Engineer: The target is a PEP-CTERM sorting domain-containing protein from the Telluria group, with this sequence: MIRFKHFLSWLTLAAALTGTCGQAAATPLYHVDIDTASLGSGPAFLELYFLGLDGAPAATAIVSSLTGALDGAADLTGTVMGTAPGPFVFGNAGGGGDLVQGIQLGGKFGFDVSFTMLPGDIGTTFGWALFDTTHYLGADGDLGNLFLQPFAPAGQQILVAAPSTRVSSLTKIPEPSTAALMLVAMLAMVAWHRQGVRRV

The starting design is an 86-residue minibinder: MKKFFLLASFNAGATLEELVEAIKDAPATPDGWVVEVPDGDHSKALLLAENEAVTLYVAERKGRLLFSVKNNKTGHASRVASEEVD

Here is the predicted structure of the unmutated complex.
Amino acid sequence: MIRFKHFLSWLTLAAALTGTCGQAAATPLYHVDIDTASLGSGPAFLELYFLGLDGAPAATAIVSSLTGALDGAADLTGTVMGTAPGPFVFGNAGGGGDLVQGIQLGGKFGFDVSFTMLPGDIGTTFGWALFDTTHYLGADGDLGNLFLQPFAPAGQQILVAAPSTRVSSLTKIPEPSTAALMLVAMLAMVAWHRQGVRRV
Amino acid sequence: MKKFFLLASFNAGATLEELVEAIKDAPATPDGWVVEVPDGDHSKALLLAENEAVTLYVAERKGRLLFSVKNNKTGHASRVASEEVD
Repeated sequence: MIRFKHFLSWLTLAAALTGTCGQAAATPLYHVDIDTASLGSGPAFLELYFLGLDGAPAATAIVSSLTGALDGAADLTGTVMGTAPGPFVFGNAGGGGDLVQGIQLGGKFGFDVSFTMLPGDIGTTFGWALFDTTHYLGADGDLGNLFLQPFAPAGQQILVAAPSTRVSSLTKIPEPSTAALMLVAMLAMVAWHRQGVRRV
Repeated sequence: MKKFFLLASFNAGATLEELVEAIKDAPATPDGWVVEVPDGDHSKALLLAENEAVTLYVAERKGRLLFSVKNNKTGHASRVASEEVD
């Protein structure tokens, strides 16, 4: 029962990624580190969100490897699906999706995120924040934002708003080139074809 | 009804400058805004204000109201710090 749900979730993610790769260039992977040591201890919330406008071209955010002292299941609202530690798949339809994860302060948290977007004139926003019942923590609002700019030239479609906070950092992780991935797939298909010619 | 003072100071860096650039076409204050939020269920986002340049909305998460300002020309958005006032 549990294996079927995980298998179906994996197939859904694989189908989404396959469809996206067929229409777009490779999307950068970003890693976010959050160090809550200066924020004391106790319960708080980590929020990840993907906000879309009506009329924005379709876009997704894929969050994975959510780590740290997580407390309970993530609360998902809107156009988002998944379970910790991921993948969580956000869409920008219907105003987007929102993930609120209970945490215990004092340690380190992290996640990876990547995006897809269709061309158009209107962007979508990914953001992350820490809060308790009364305050934002570590910043006066979001710890950071990634703005999707489908109207920008290729290679400039992700704008990083790295706020000056002492608790959050972002790293762009180089991805294998699309040409390298296509070459590997082509070599695998050639090897399969050589074996397949001898099959009945 | 509850009243909130929203700070005009967002997550700093490029996000703040981009939103301030877009907001120049709207009646913005340098320090912030006082908004009223109706009582009720805000699990879905509630539109509080909008003009050609910006949209302000609120949603409730884990017992806290989270305010967002959106640039209507670019689609960029950011959470807004708030303080409840009497």

Analyst: Every structure and every change in binding discussed here is a computed prediction, unconfirmed by measurement.

Engineer: With the starting design as the parent sequence, does binding survive the binder replacement K70F intact?

Analyst: Yes, and it is predicted to improve greatly. On the binder's fifth strand, K70 rests against target L53, whereas F70 extends across target L51, G52 and L53. This leucine-rich patch probably suits an uncharged, hydrophobic side chain better than a lysine. K70F is carried forward into the parent sequence.

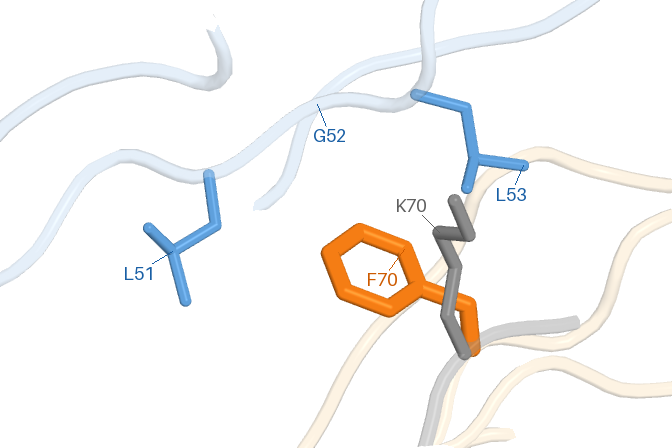
Binder replacement K70F, with the old side chain in gray, the new one in orange, and target L51, G52 and L53 in blue. Here and below, any dashes link polar atoms that lie close in one sampled model; the text follows the consensus of the predictions, so the two can differ.

Engineer: What happens to binding in the N72L mutant?

Analyst: It likely stays put. Binder loop residue N72 only grazes target L53 and I122, while leucine settles against L53. That hydrophobic pairing brings no clear predicted benefit, so N72 stays.

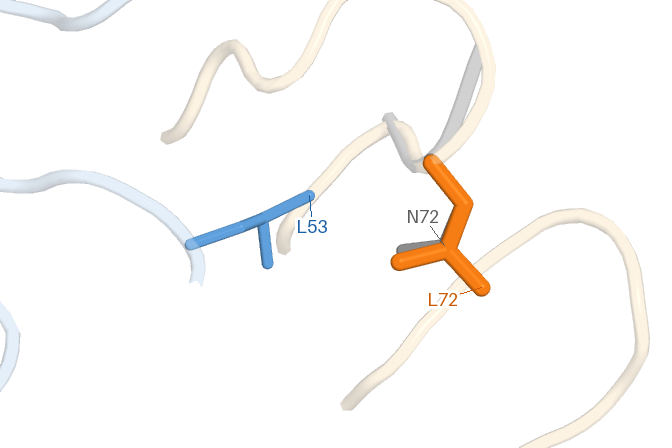
Binder replacement N72L beside target L53.

Engineer: Can you tell me whether A12N and T55S together improve affinity for the target?

Analyst: Yes, predicted affinity improves. In a binder loop, A12 hardly reaches target F147, but the longer asparagine lies against it. On the binder's fourth strand, T55 brushes target L53, while serine keeps no steady target contact. The closer fit at F147 may help, but the replacements come together, so neither can take the credit alone. Both enter the parent sequence.

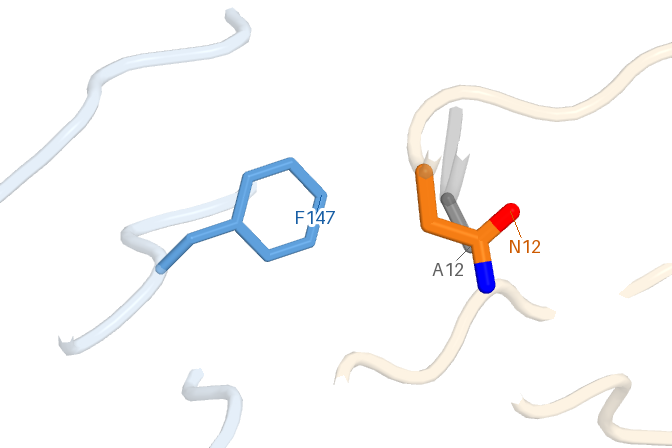
Binder replacement A12N beside target F147.

Engineer: Does the L7F mutant lose affinity for the target?

Analyst: No, affinity is predicted to be preserved. L7, on the binder's first strand, leans on target D140, whereas phenylalanine has no lasting contact with the target. Binder R61 also loses its packing against target D98. The leucine contact appears dispensable, but with nothing gained, the parent sequence keeps L7.

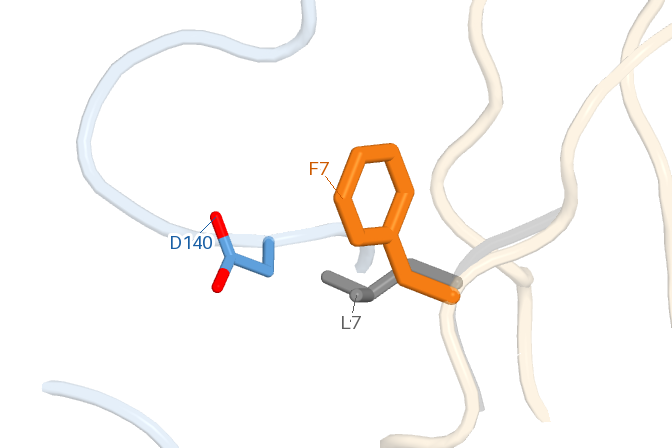
Binder replacement L7F with target D140.

Engineer: Assuming the S82P mutant were built, would it beat the parent sequence at binding the target?

Analyst: Probably not; they are predicted to be even. S82, on the binder's seventh strand, skims target T134, and proline comes only as close to target Y136, so S82 stays. Elsewhere, target D98 gains a salt bridge with binder R79 and loses packing with binder R61. That bridge, already present in the starting design, reappears in many unrelated mutants, so it says little about any one replacement.

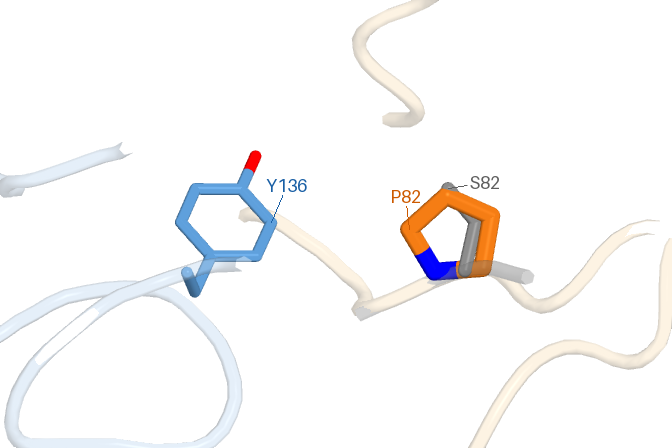
Binder replacement S82P with target Y136.

Engineer: Does binding survive V80L intact?

Analyst: Yes, it is expected to remain intact. At this binder loop position, valine and leucine alike make only glancing contact with target Y136. Binder A77 picks up target L51, while binder A81 loses its contact with target Y136. The longer side chain finds no new partner of its own, and V80 is retained.

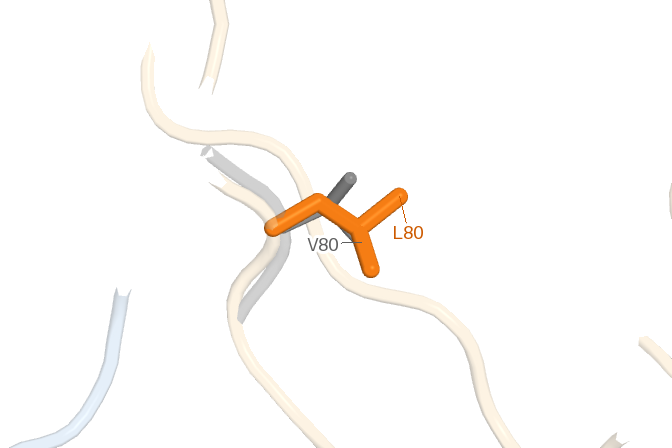
Binder replacement V80L, with no target residue close enough to be drawn.

Engineer: What happens to binding in the mutant carrying both R64Y and F70V?

Analyst: It likely stays where it is. On the binder's fifth strand, R64 lies against target F131, H135 and Y136 and hydrogen-bonds to the backbone of T134. Tyrosine gives up that bond but keeps the packing and extends it to target T133 and T134, and binder L66 gains contact with target Y136. Meanwhile, the small V70 holds target L53 but lets go of L51 and G52. A gain at one site could offset a loss at the other, or both could be neutral. Neither replacement is kept.

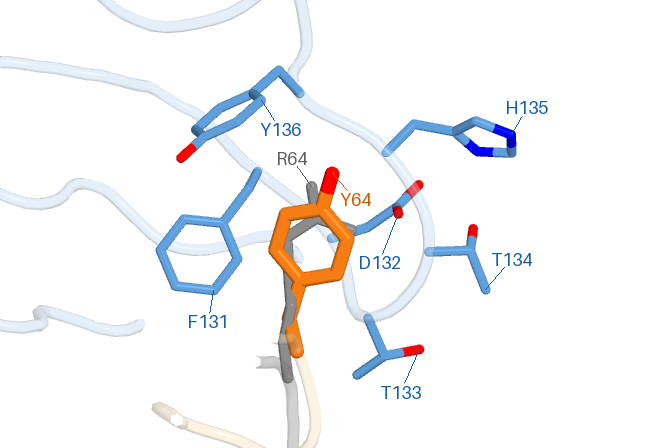
Binder replacement R64Y with target F131, D132, T133, T134, H135 and Y136.

Engineer: Does H76Y improve the affinity of this binder?

Analyst: No, computed affinity is steady. H76, on the binder's sixth strand, sits against target G123 and F147 and hydrogen-bonds to the backbone of L148. Tyrosine preserves all of this and adds packing against L148. Either polar ring seems able to do the job, and the parent sequence keeps histidine.

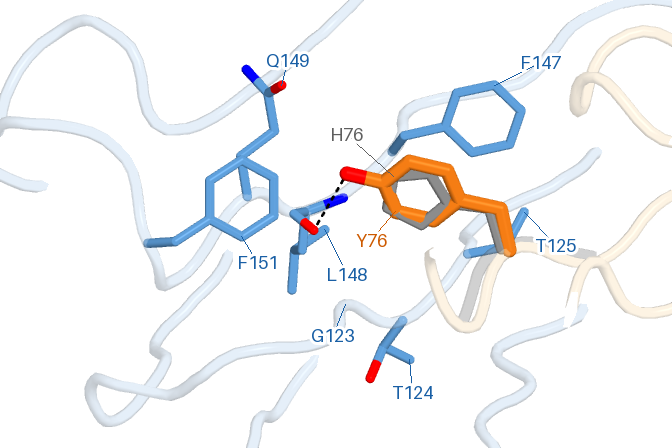
Binder replacement H76Y among target residues including G123, F147 and L148.

Engineer: Does the N72Y mutant lose affinity?

Analyst: No, modelled affinity holds. Tyrosine turns the binder asparagine's faint contact with target L53 and I122 into packing against L53. As with leucine here, covering L53 from this loop adds nothing evident, perhaps because binder F70 already engages it. N72 remains.

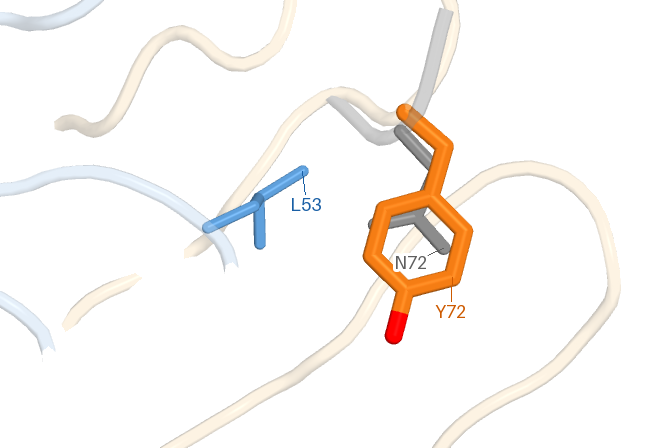
Binder replacement N72Y beside target L53.

Engineer: If the T74I mutant were built, would it bind better than the parent sequence?

Analyst: Probably not; the prediction puts them level. Binder loop residue T74 makes a backbone-to-backbone hydrogen bond with target G123. Isoleucine retains it, as is reasonable for a bond involving no side-chain atoms, and also reaches target F151. The added hydrophobic contact makes no clear difference, so T74 stays.

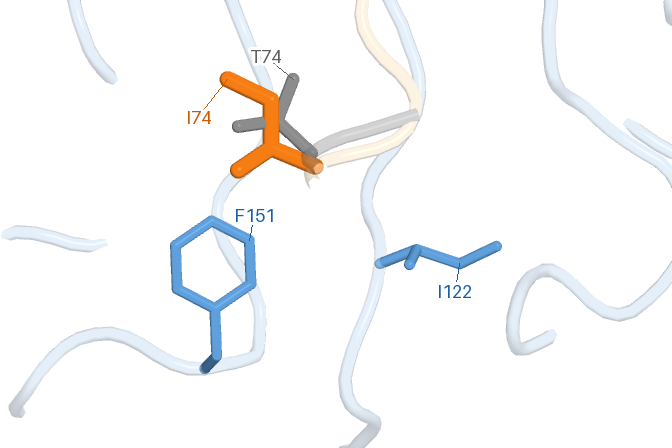
Binder replacement T74I with target I122 and F151.

Engineer: Does binding survive W33L intact?

Analyst: Yes, and the prediction is that it improves. Position 33 lies on the binder's second strand, where neither tryptophan nor leucine has a steady contact with the target. Binder A77 gains contact with target L51 and binder R79 bridges to target D98, but both changes also occur in mutants that fare no better, so the contacts do not explain the result. An indirect effect through the binder's own packing is possible. W33L joins the parent sequence.

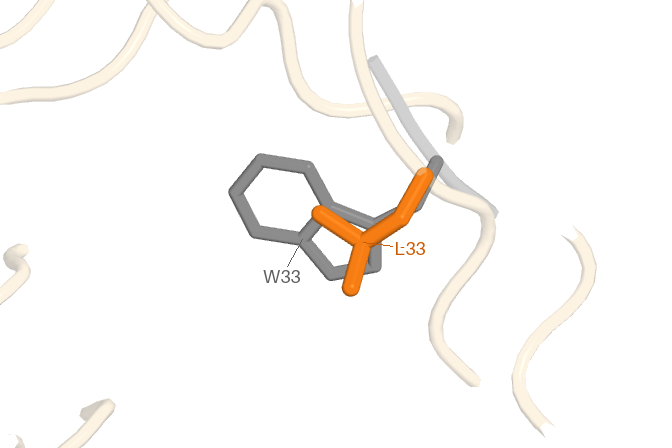
Binder replacement W33L, with no target residue near enough to be drawn.

Engineer: What happens to binding in the L7H mutant?

Analyst: It likely stays the same. Like leucine, histidine on the binder's first strand rests against target D140, and it adds a hydrogen bond to that residue. A polar partner suits aspartate, but the bond may merely replace one with water. L7 is kept.

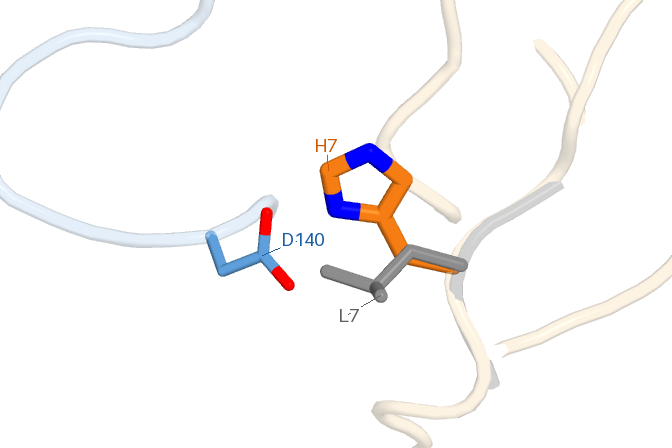
Binder replacement L7H beside target D140.

Engineer: Can you tell me whether G75N improves affinity?

Analyst: No, predicted affinity drops. G75, on the binder's sixth strand, lightly touches target L53, I122, G123 and T125. Asparagine presses against L53 and I122 and hydrogen-bonds to the backbones of L53 and G123. Binder Y57 also gains contact with target L53, and binder A77 with target T125. These added contacts do not account for the drop. Glycine may allow a close approach or a backbone shape that asparagine disturbs, and the parent sequence keeps G75.

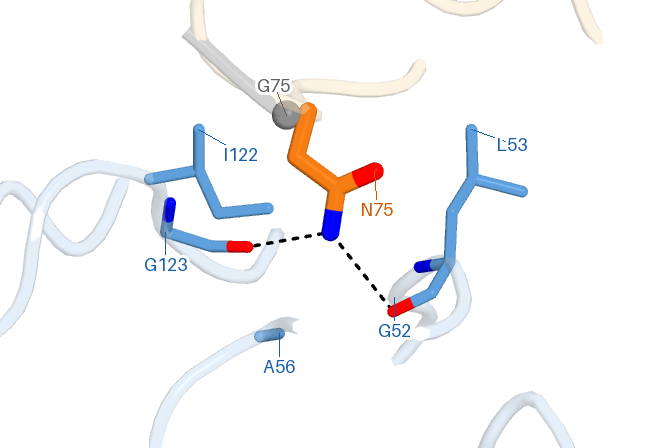
Binder replacement G75N with target G52, L53, A56, I122 and G123.

Engineer: Does the F70M mutant lose affinity for the target?

Analyst: No, affinity is expected to be preserved. Methionine keeps phenylalanine's contacts with target G52 and L53 but loses L51, while binder A77 gains packing against target T125. This suggests that a flexible hydrophobic chain can stand in for the ring. With no advantage to the change, F70 stays.

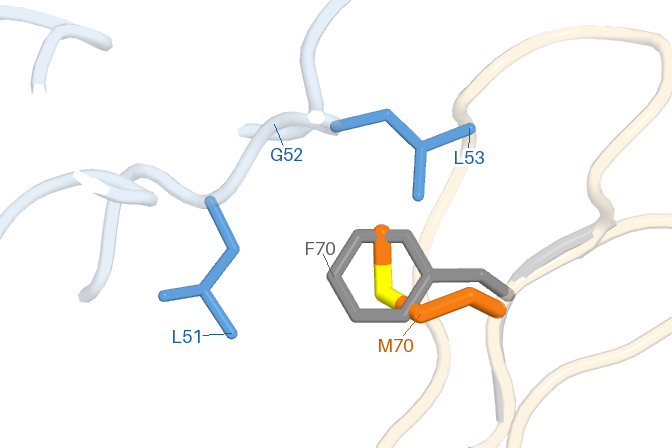
Binder replacement F70M with target L51, G52 and L53.

Engineer: Assuming the F70Y mutant were built, would it beat the parent sequence?

Analyst: Probably not; their computed binding is about even. Tyrosine also covers target G52 and L53 without phenylalanine's contact with L51. The large predicted gain from K70F therefore seems to owe more to swapping lysine for an uncharged, largely nonpolar side chain than to reaching L51. F70 is retained.

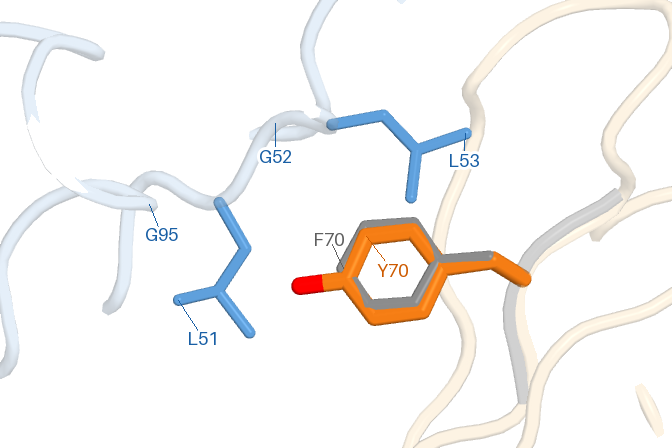
Binder replacement F70Y with target L51, G52, L53 and G95.

Engineer: Does binding survive N11S intact?

Analyst: Yes, it is predicted to be intact. Binder loop residue N11 hydrogen-bonds to target N145, and serine does likewise. Either small polar side chain appears sufficient, and the parent sequence keeps N11.

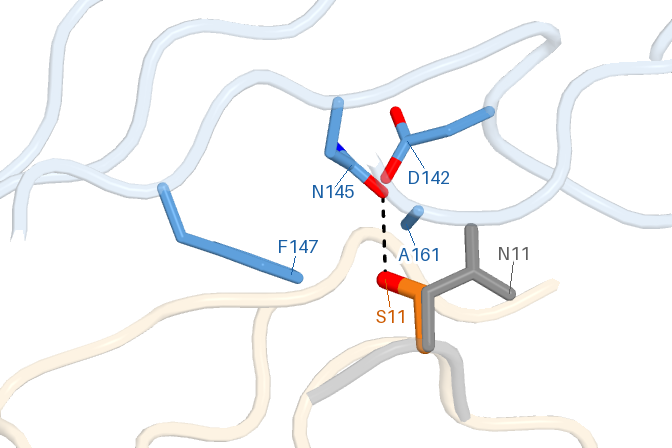
Binder replacement N11S with target D142, N145, F147 and A161.

Engineer: Which design ranks best overall?

Analyst: The one carrying A12N, W33L, T55S and K70F. It is predicted to bind far better than the starting design, and its interface is modelled with confidence. Its sequence is: MKKFFLLASFNNGATLEELVEAIKDAPATPDGLVVEVPDGDHSKALLLAENEAVSLYVAERKGRLLFSVFNNKTGHASRVASEEVD

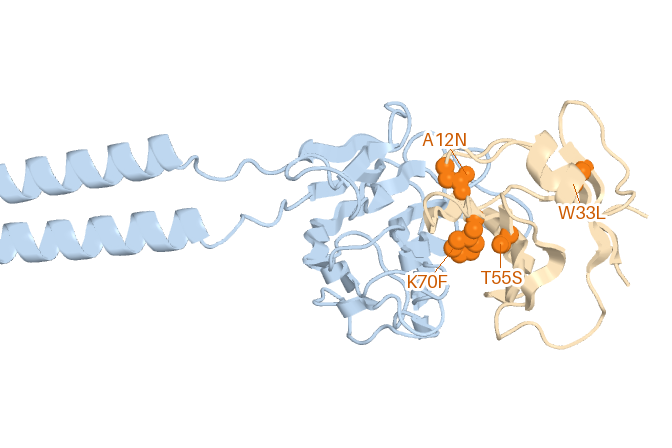
The whole final complex, with the target in pale blue, the binder in pale orange, and side chains that differ from the start as orange spheres.

Engineer: What does this target want from a binder?

Analyst: The predictions most clearly favor an uncharged, hydrophobic side chain at binder position 70, against target G52 and L53. Phenylalanine, methionine and tyrosine serve about equally. They also favor N12 and S55 as a pair, and leucine over tryptophan at position 33, away from the interface.

In the modelled complex, positive binder side chains meet the target's acidic residues: R61 pairs with D98, K62 with D75, and R79 with E47 and D98. None is replaced here, so their importance is inferred from contacts. Binder R64 and L66 cover target F131, while binder N12 and a polar ring at 76 lie against target F147. A small polar residue at 11 bonds to target N145, and the backbones of binder T74 and A77 bond to target G123 and T125, respectively.

The predictions argue against lysine at 70 and against trading glycine for asparagine at 75. They give no clear reward for extra contacts from binder positions 7, 72, 74 or 76, so a new contact alone is a poor reason to keep a replacement.